# Editing a minibinder against an Enterococcus YdhG-like protein

The target is a YdhG-like domain-containing protein from Enterococcus.

Target sequence: MDSLYHELTQIIEEELQEKGQVYTIGKFTGLGWLFPAEVAGVPKVSLKQYEKTVNLYFFPKENGEPLFPKYESVFKKSNMGKSCLRLKNLNAEKIAAIRALLKKV

Starting binder: NNKKEYKEEIKEIKKAVEKEEKEIKEIVKDELDEILELINGEGSKDEILQVIDDILFYLMRTLAIKGSKSLIYIISLVQALYDLVEKN

Here is the predicted structure of the unmutated complex.
């Protein structure tokens, strides 16, 4: 699970050209990539390790429509929340989808 | 019992989102229904907290983008649900 977390961190940092920083949602601490700081310290992308998954939180949209429903064939519906992907592993197809989705955050 | 307390908080969150625009209302209600399924089944504490985190992330992002102050109250209710689940 640590290697998955590090791999995802690298992918996110490459796509966003930004280092993640520690932040808190509620009482959980996670790694976040925040909206511009002048108004809000909330993440546009967040990564968090859970017991059985690494969760990638983001809400990509295109033309006002959420994009996650278009990726059910890649990530399986049971592993998709409304604003997160619950990941146990990566493959080339998942990585390509994650990079495409990150361009739309 | 704890389940009753969770369900009452979920009901309060559902009530609070009724006046929000369709996307917010539908997303939050769907996530809350997932939490109810976990509560009524054999969902672990960790699984329930993950779904609450999903709602929190979405609402905080939406607040940052839209600036709707009504979301501040809704976020506080969702944080209270998180606290209830975490302590039990």
């Amino acid at each position: 699970m640590d290697s998955l977390y590090h791999e995802l961190t690298q992918i996110i940092e490459e796509e966003l050209q930004e280092k993640g920083q520690v932040y808190t949602i509620g009482k959980f601490t996670g790694l976040g990539w925040l909206f511009p700081a002048e108004v809000a310290g909330v993440p546009k992308v967040s990564l968090k390790q859970y017991e059985k998954t690494v969760n990638l939180y983001f809400f990509p949209k295109e033309n006002g429509e959420p994009l996650f429903p278009k990726y059910e064939s890649v990530f399986k519906k049971s592993n998709m929340g409304k604003s997160c992907l619950r990941l146990k592993n990566l493959n080339a197809e998942k990585i390509a989808a994650i990079r495409a989705l990150l361009k739309k955050v | 019992n704890n389940k009753k307390e969770y369900k009452e908080e979920i009901k309060e969150i559902k009530k609070a989102v009724e006046k929000e625009e369709k996307e917010i209302k539908e997303i939050v209600k769907d996530e809350l229904d997932e939490i109810l399924e976990l509560i009524n089944g054999e969902g672990s504490k960790d699984e329930i907290l993950q779904v609450i985190d999903d709602i929190l992330f979405y609402l905080m992002r939406t607040l940052a983008i839209k600036g709707s102050k009504s979301l501040i109250y809704i976020i506080s209710l969702v944080q209270a649900l998180y606290d209830l689940v975490e302590k039990n």

All complexes here are computer models, and the outcomes drawn from them are predicted, not measured.

## D46R

What happens when the charge at binder position 46, in helix 3, is reversed?

D46R is predicted to be severely damaging. The aspartate lies near target E51, so a positive charge might seem a better match, but the mutant cannot be placed reliably on the target, leaving the cause unclear.

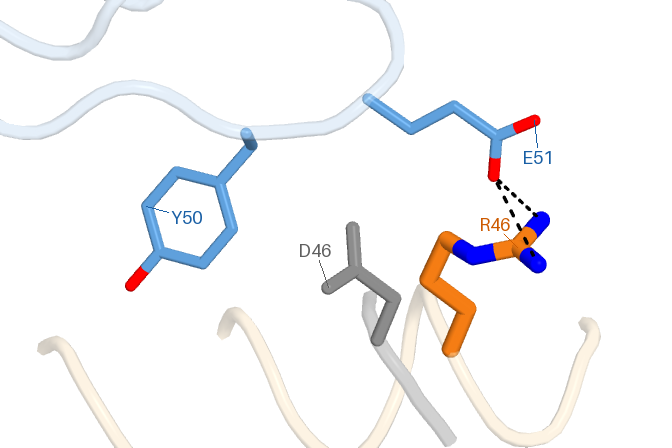
D46R beside target Y50 and E51, with the old side chain gray, the new one orange and target residues blue. Dashes in these pictures mark polar contacts in a single prediction; some don't hold up in repeat predictions, and the text doesn't count them.

## F57W

Does a larger ring suit binder position 57 in helix 3?

F57W ranks lower than the starting design. Tryptophan keeps phenylalanine's contacts with target P43, S46, Y57, F58 and S83, adds F28 and K44, and hydrogen bonds to S46. However, binder D54 loses hydrogen bonds to target K82 and S83, suggesting that the bulk unsettles its neighbors.

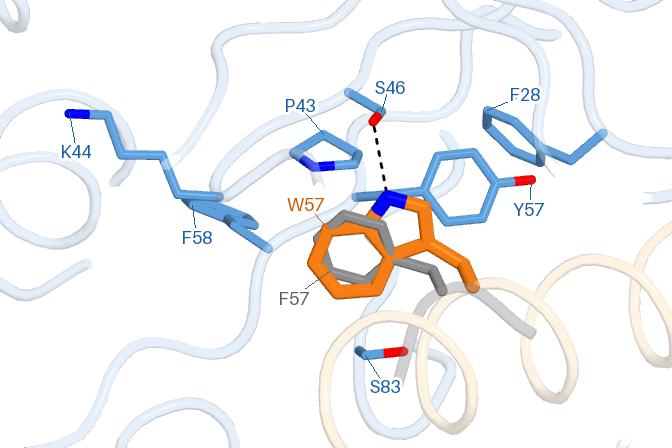
F57W among target F28, P43, S46 and Y57.

## D53M

Can methionine replace binder D53 in helix 3?

The prediction is that D53M is damaging. Both side chains rest against target F28 and Y57, but only aspartate hydrogen bonds to target Y50. Losing that bond, along with some packing by binder D54 and F57, may account for the drop.

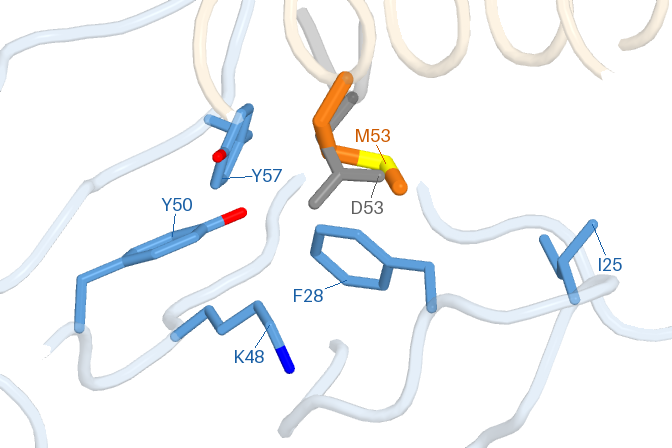
D53M near target F28, Y50 and Y57.

## R61E

How does glutamate fare in place of binder R61 in helix 3?

R61E ranks lower. Arginine lies against target F35 and F59, whereas glutamate only grazes V42, P43 and K44. Those aromatic rings probably suit a long, positive side chain better than a shorter acid.

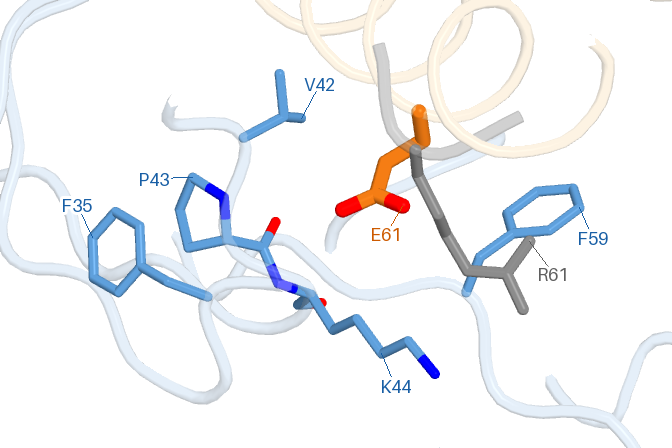
R61E with target F35, V42, K44 and F59.

## D54E

What does lengthening the acid at binder position 54, in helix 3, do?

D54E is predicted to be advantageous, and this mutant becomes the current lead. Glutamate retains the packing against target G81, S83 and C84 and the hydrogen bonds to the backbone of K82 and S83. It gives up other bonds to S83 but adds contact with target Y57 and a salt bridge to R86. The extra carbon plausibly helps it engage loop and strand together.

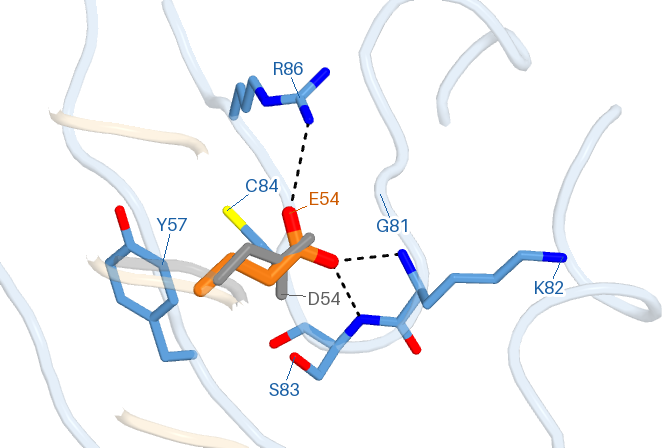
D54E with target Y57, K82, S83 and R86.

## Q50T

Can threonine stand in for binder Q50 in helix 3?

Q50T ranks far lower than the current lead. Threonine still touches target Y50 and adds R86, but glutamine's hydrogen bond to target N55 disappears, as does binder D46's contact with target Y50. Threonine is polar but probably too short to make that bond.

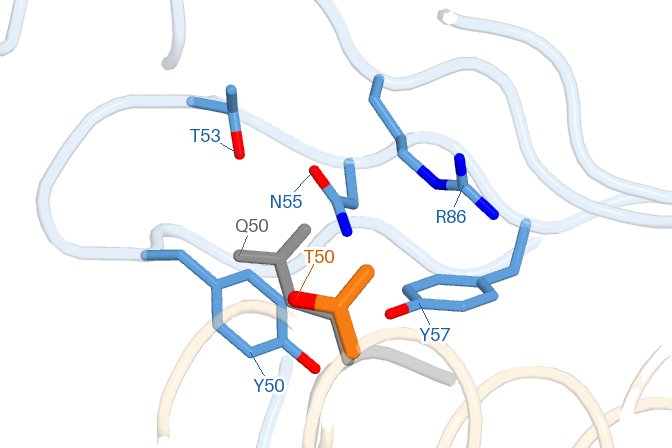
Q50T near target Y50, N55 and R86.

## E54V

What if binder position 54 becomes small and nonpolar?

E54V is predicted to be highly damaging, and modeling finds no dependable arrangement of the complex. A likely reason is that valine's side chain can neither hydrogen bond to the backbone of target K82 and S83 nor pair with R86.

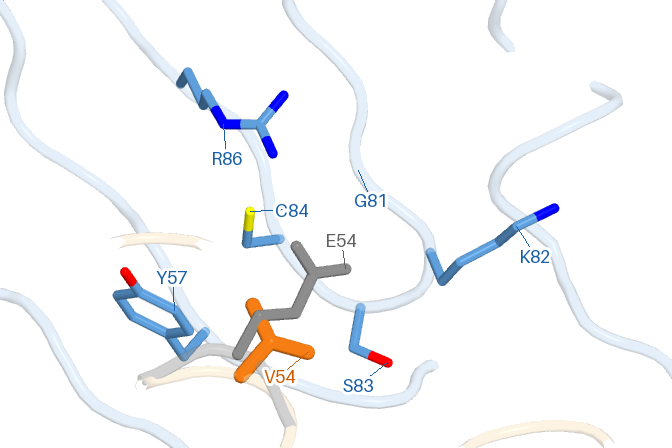
E54V with target K82, S83 and R86.

## Q50F

How does an aromatic ring do at binder position 50?

Q50F ranks lower than the current lead. Like threonine, phenylalanine contacts target Y50 and R86, loses the bond to N55, and costs binder D46 its packing. Since both a smaller and a larger residue fall short, glutamine's amide appears to matter.

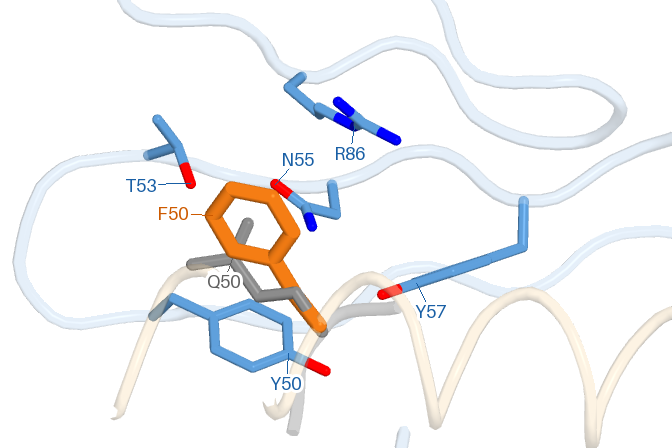
Q50F beside target Y50, N55 and R86.

## F57W with D54E in place

How does tryptophan at binder position 57 fare alongside E54?

F57W is again predicted to be damaging. It gains target F28 and a hydrogen bond to S46 but loses V45, while binder Q50 and D53 lose interactions with target Y57. Once more, the larger ring seems to fit at its neighbors' expense.

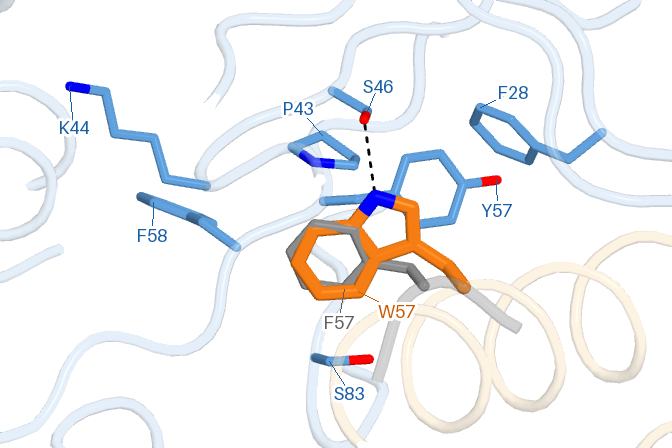
F57W with target F28, S46, Y57 and F58.

## I27D

Does an acid suit binder position 27 in helix 2?

I27D ranks much lower. Aspartate trades isoleucine's packing against target F59 and K82 for a salt bridge to K82, and binder E23 also loses contact with target F59. The charge pair apparently cannot make up for the lost nonpolar contact.

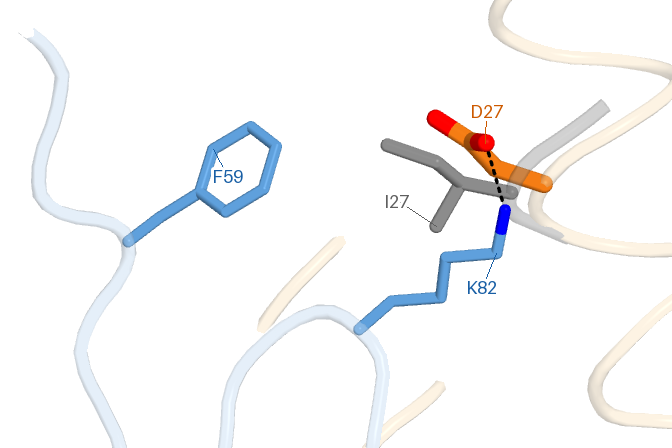
I27D next to target F59 and K82.

## E54F

What about a large nonpolar residue at binder position 54?

Predictions mark E54F as severely damaging. The ring touches target Y57 and S83, but the hydrogen bonds to the target backbone, the R86 salt bridge and the contacts with G81 and C84 are gone. Bulk seems a poor substitute for the carboxylate.

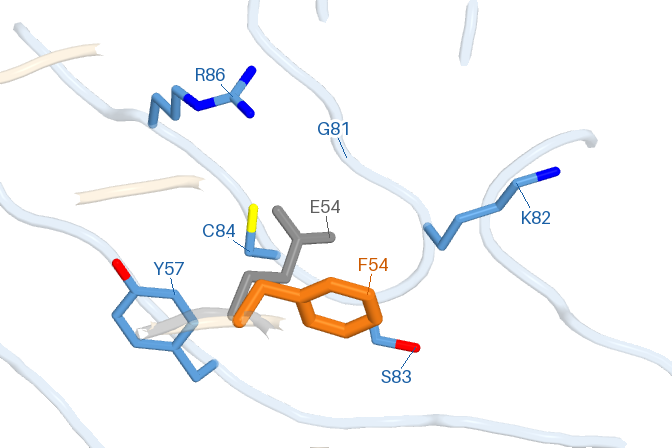
E54F among target Y57, S83 and R86.

## A64F

What follows from enlarging binder A64 in helix 3?

A64F is predicted to be tolerated, ranking about level with the current lead, and is not kept. Alanine touches target V42, and phenylalanine also reaches F35 and V39. The added contacts bring no evident benefit.

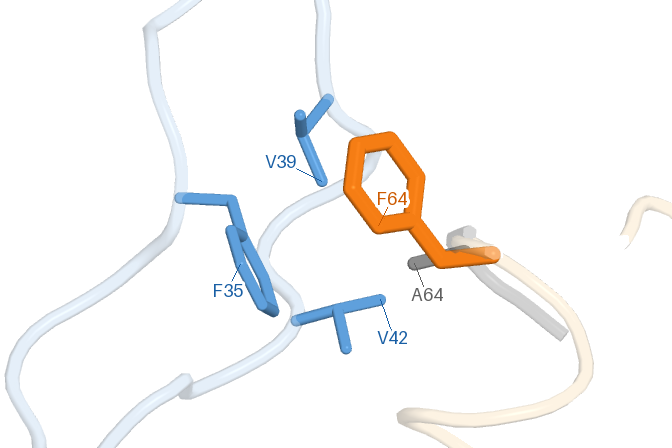
A64F with target F35, V39 and V42.

## I27R

Can binder position 27 take a long, positive side chain?

I27R ranks far lower. Arginine still lies against target F59 and K82, but binder D30 loses its salt bridge to that lysine, and binder E23 and I65 lose packing. Taken with I27D, this suggests that the site favors a hydrophobic residue over either charge.

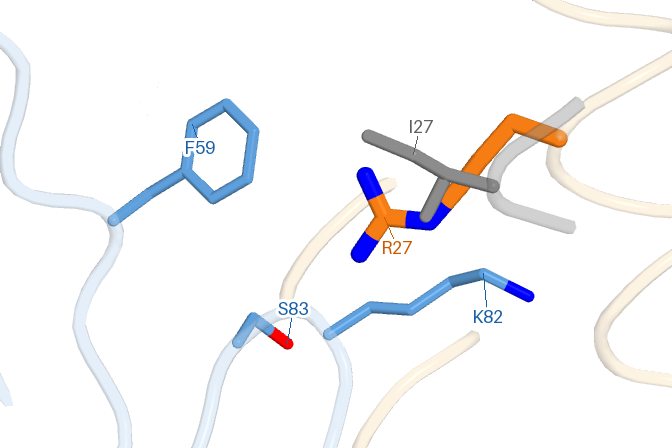
I27R near target F59, K82 and S83.

## I65L

Does moving a side-chain branch matter at binder position 65 in helix 3?

I65L ranks higher and joins D54E in the current lead. Isoleucine and leucine both sit against target F35, so the contacts do not explain the gain.

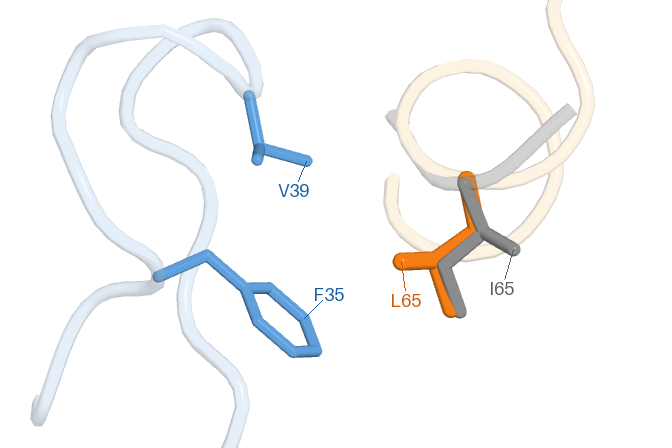
I65L beside target F35 and V39.

## M60F

What happens when binder M60, in helix 3, becomes aromatic?

M60F is predicted to be advantageous and is carried forward too. Methionine contacts target I25 and V42, while phenylalanine covers I25 and G26, and binder Q79 gains a hydrogen bond to the backbone of target K27. A flat ring may fit well over glycine, which has no side chain in the way.

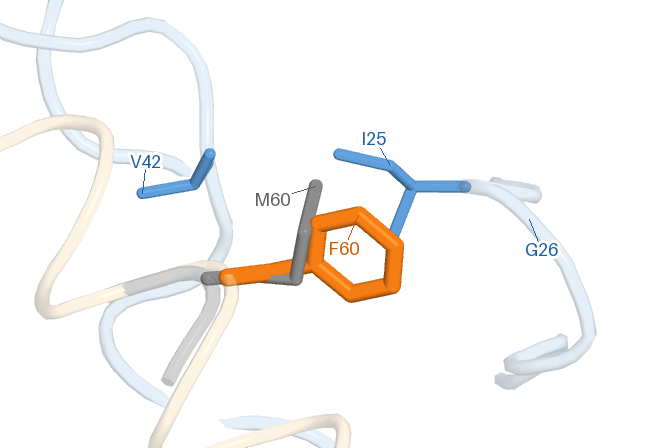
M60F with target I25, G26 and V42.

## E31L

Does binder position 31, in helix 2, need its charge?

E31L leaves the ranking essentially unchanged and is not adopted. Leucine leans on target K82 as glutamate does, and binder E54 gains a hydrogen bond to target S83. The charge appears dispensable here.

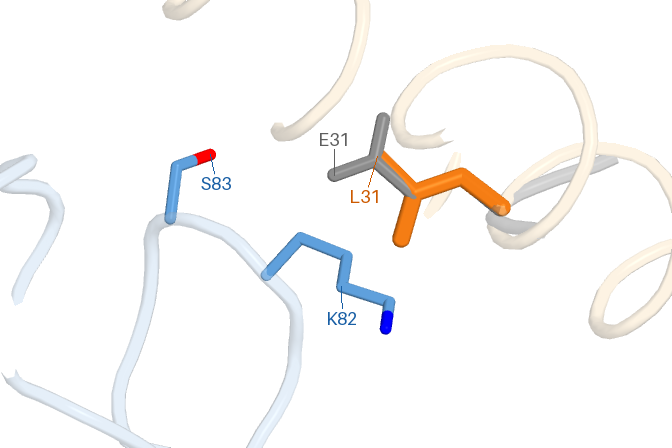
E31L next to target K82 and S83.

## E54Y

How does a ring bearing a hydroxyl fare at binder position 54?

E54Y is predicted to be highly damaging. Tyrosine keeps a hydrogen bond to the backbone of target S83 but loses the one to K82 and the salt bridge to R86. Binder E23 and I27 also lose their packing against target F59. As with valine and phenylalanine, the missing acid is a likely cause.

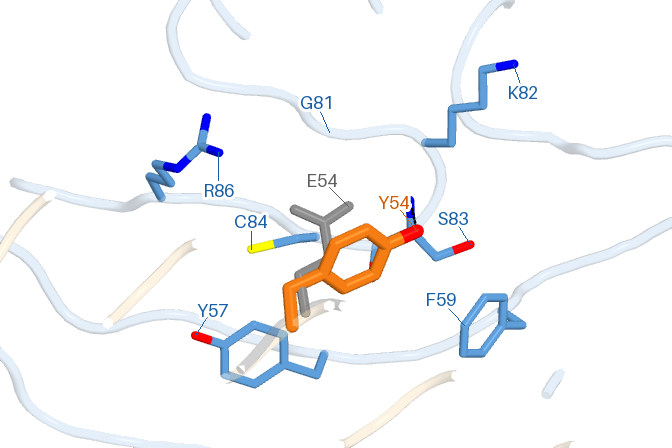
E54Y among target F59, K82, S83 and R86.

## I74V

What does trimming binder I74 in helix 4 do?

I74V is predicted to be tolerated, with no clear gain, so the current lead stands. Neither residue makes consistent contact with the target.

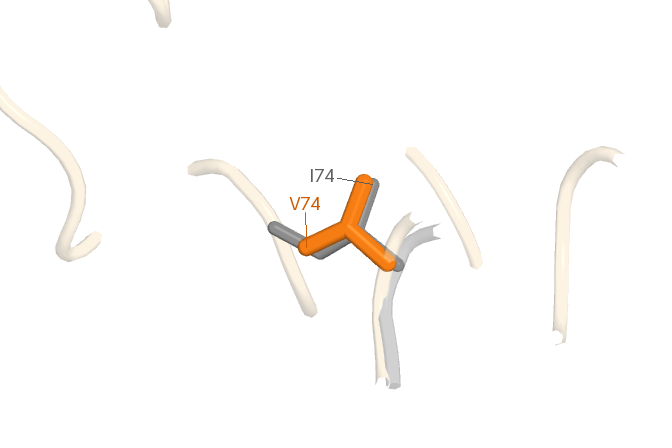
I74V, with no target residue near enough to draw.

## N1S

Does changing the binder's first residue have an effect?

N1S ranks about the same and is not retained. Neither asparagine nor serine at this loop position engages the target in any sustained way.

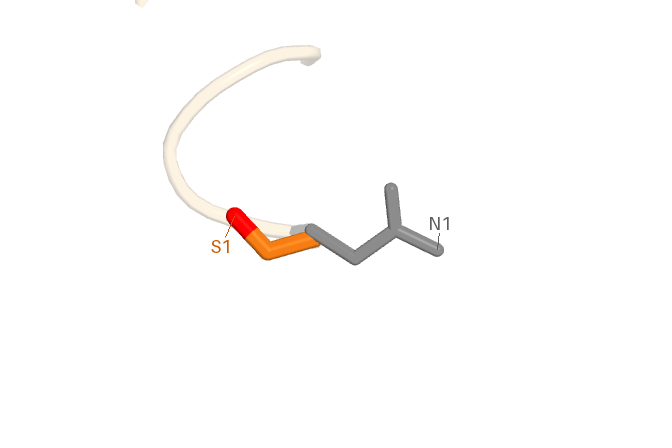
N1S, with no target residue close enough to show.

## D54E/M60F/I65L

Which design comes out best?

The D54E/M60F/I65L mutant ranks far higher than the starting design, and its interface is predicted with confidence.

Final binder: NNKKEYKEEIKEIKKAVEKEEKEIKEIVKDELDEILELINGEGSKDEILQVIDEILFYLFRTLALKGSKSLIYIISLVQALYDLVEKN

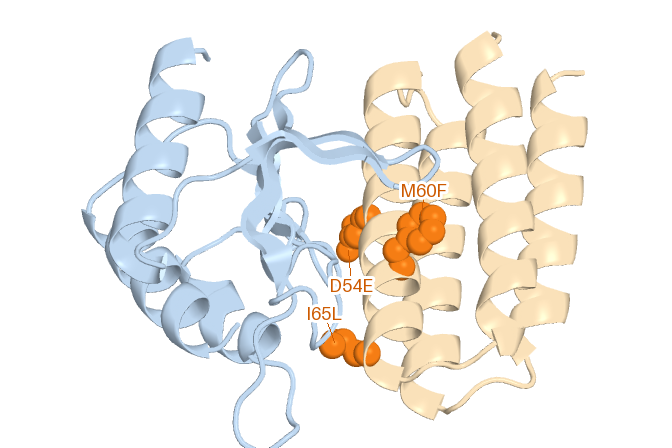
The whole final complex, with the target pale blue, the binder pale orange and the D54E/M60F/I65L side chains as orange spheres.

What does this target want from a binder?

The predictions favor an interface carried by binder helix 3, with polar residues of the right reach along one stretch. Binder position 54 does best as glutamate, linking the backbone of target K82 and S83 with R86. Glutamine is favored at binder position 50 and aspartate at 53, hydrogen bonding to target N55 and Y50 respectively.

Farther along, the models favor packing: binder F57 among target P43, S46 and Y57, binder F60 over target I25 and G26, binder R61 against target F59, and binder L65 against target F35. From helix 2, they favor hydrophobic binder I27 against target F59 and K82.

In the binder, the predictions argue most strongly against nonpolar or aromatic residues at 54, either charge at 27, threonine at 50 and arginine at 46. They also disfavor Q50F, D53M, F57W and R61E. Binder positions 1, 31, 64 and 74 each tolerate the one substitution tried. Overall, they favor preserving the hydrogen bonds of binder positions 50, 53 and 54 over adding contacts at their expense.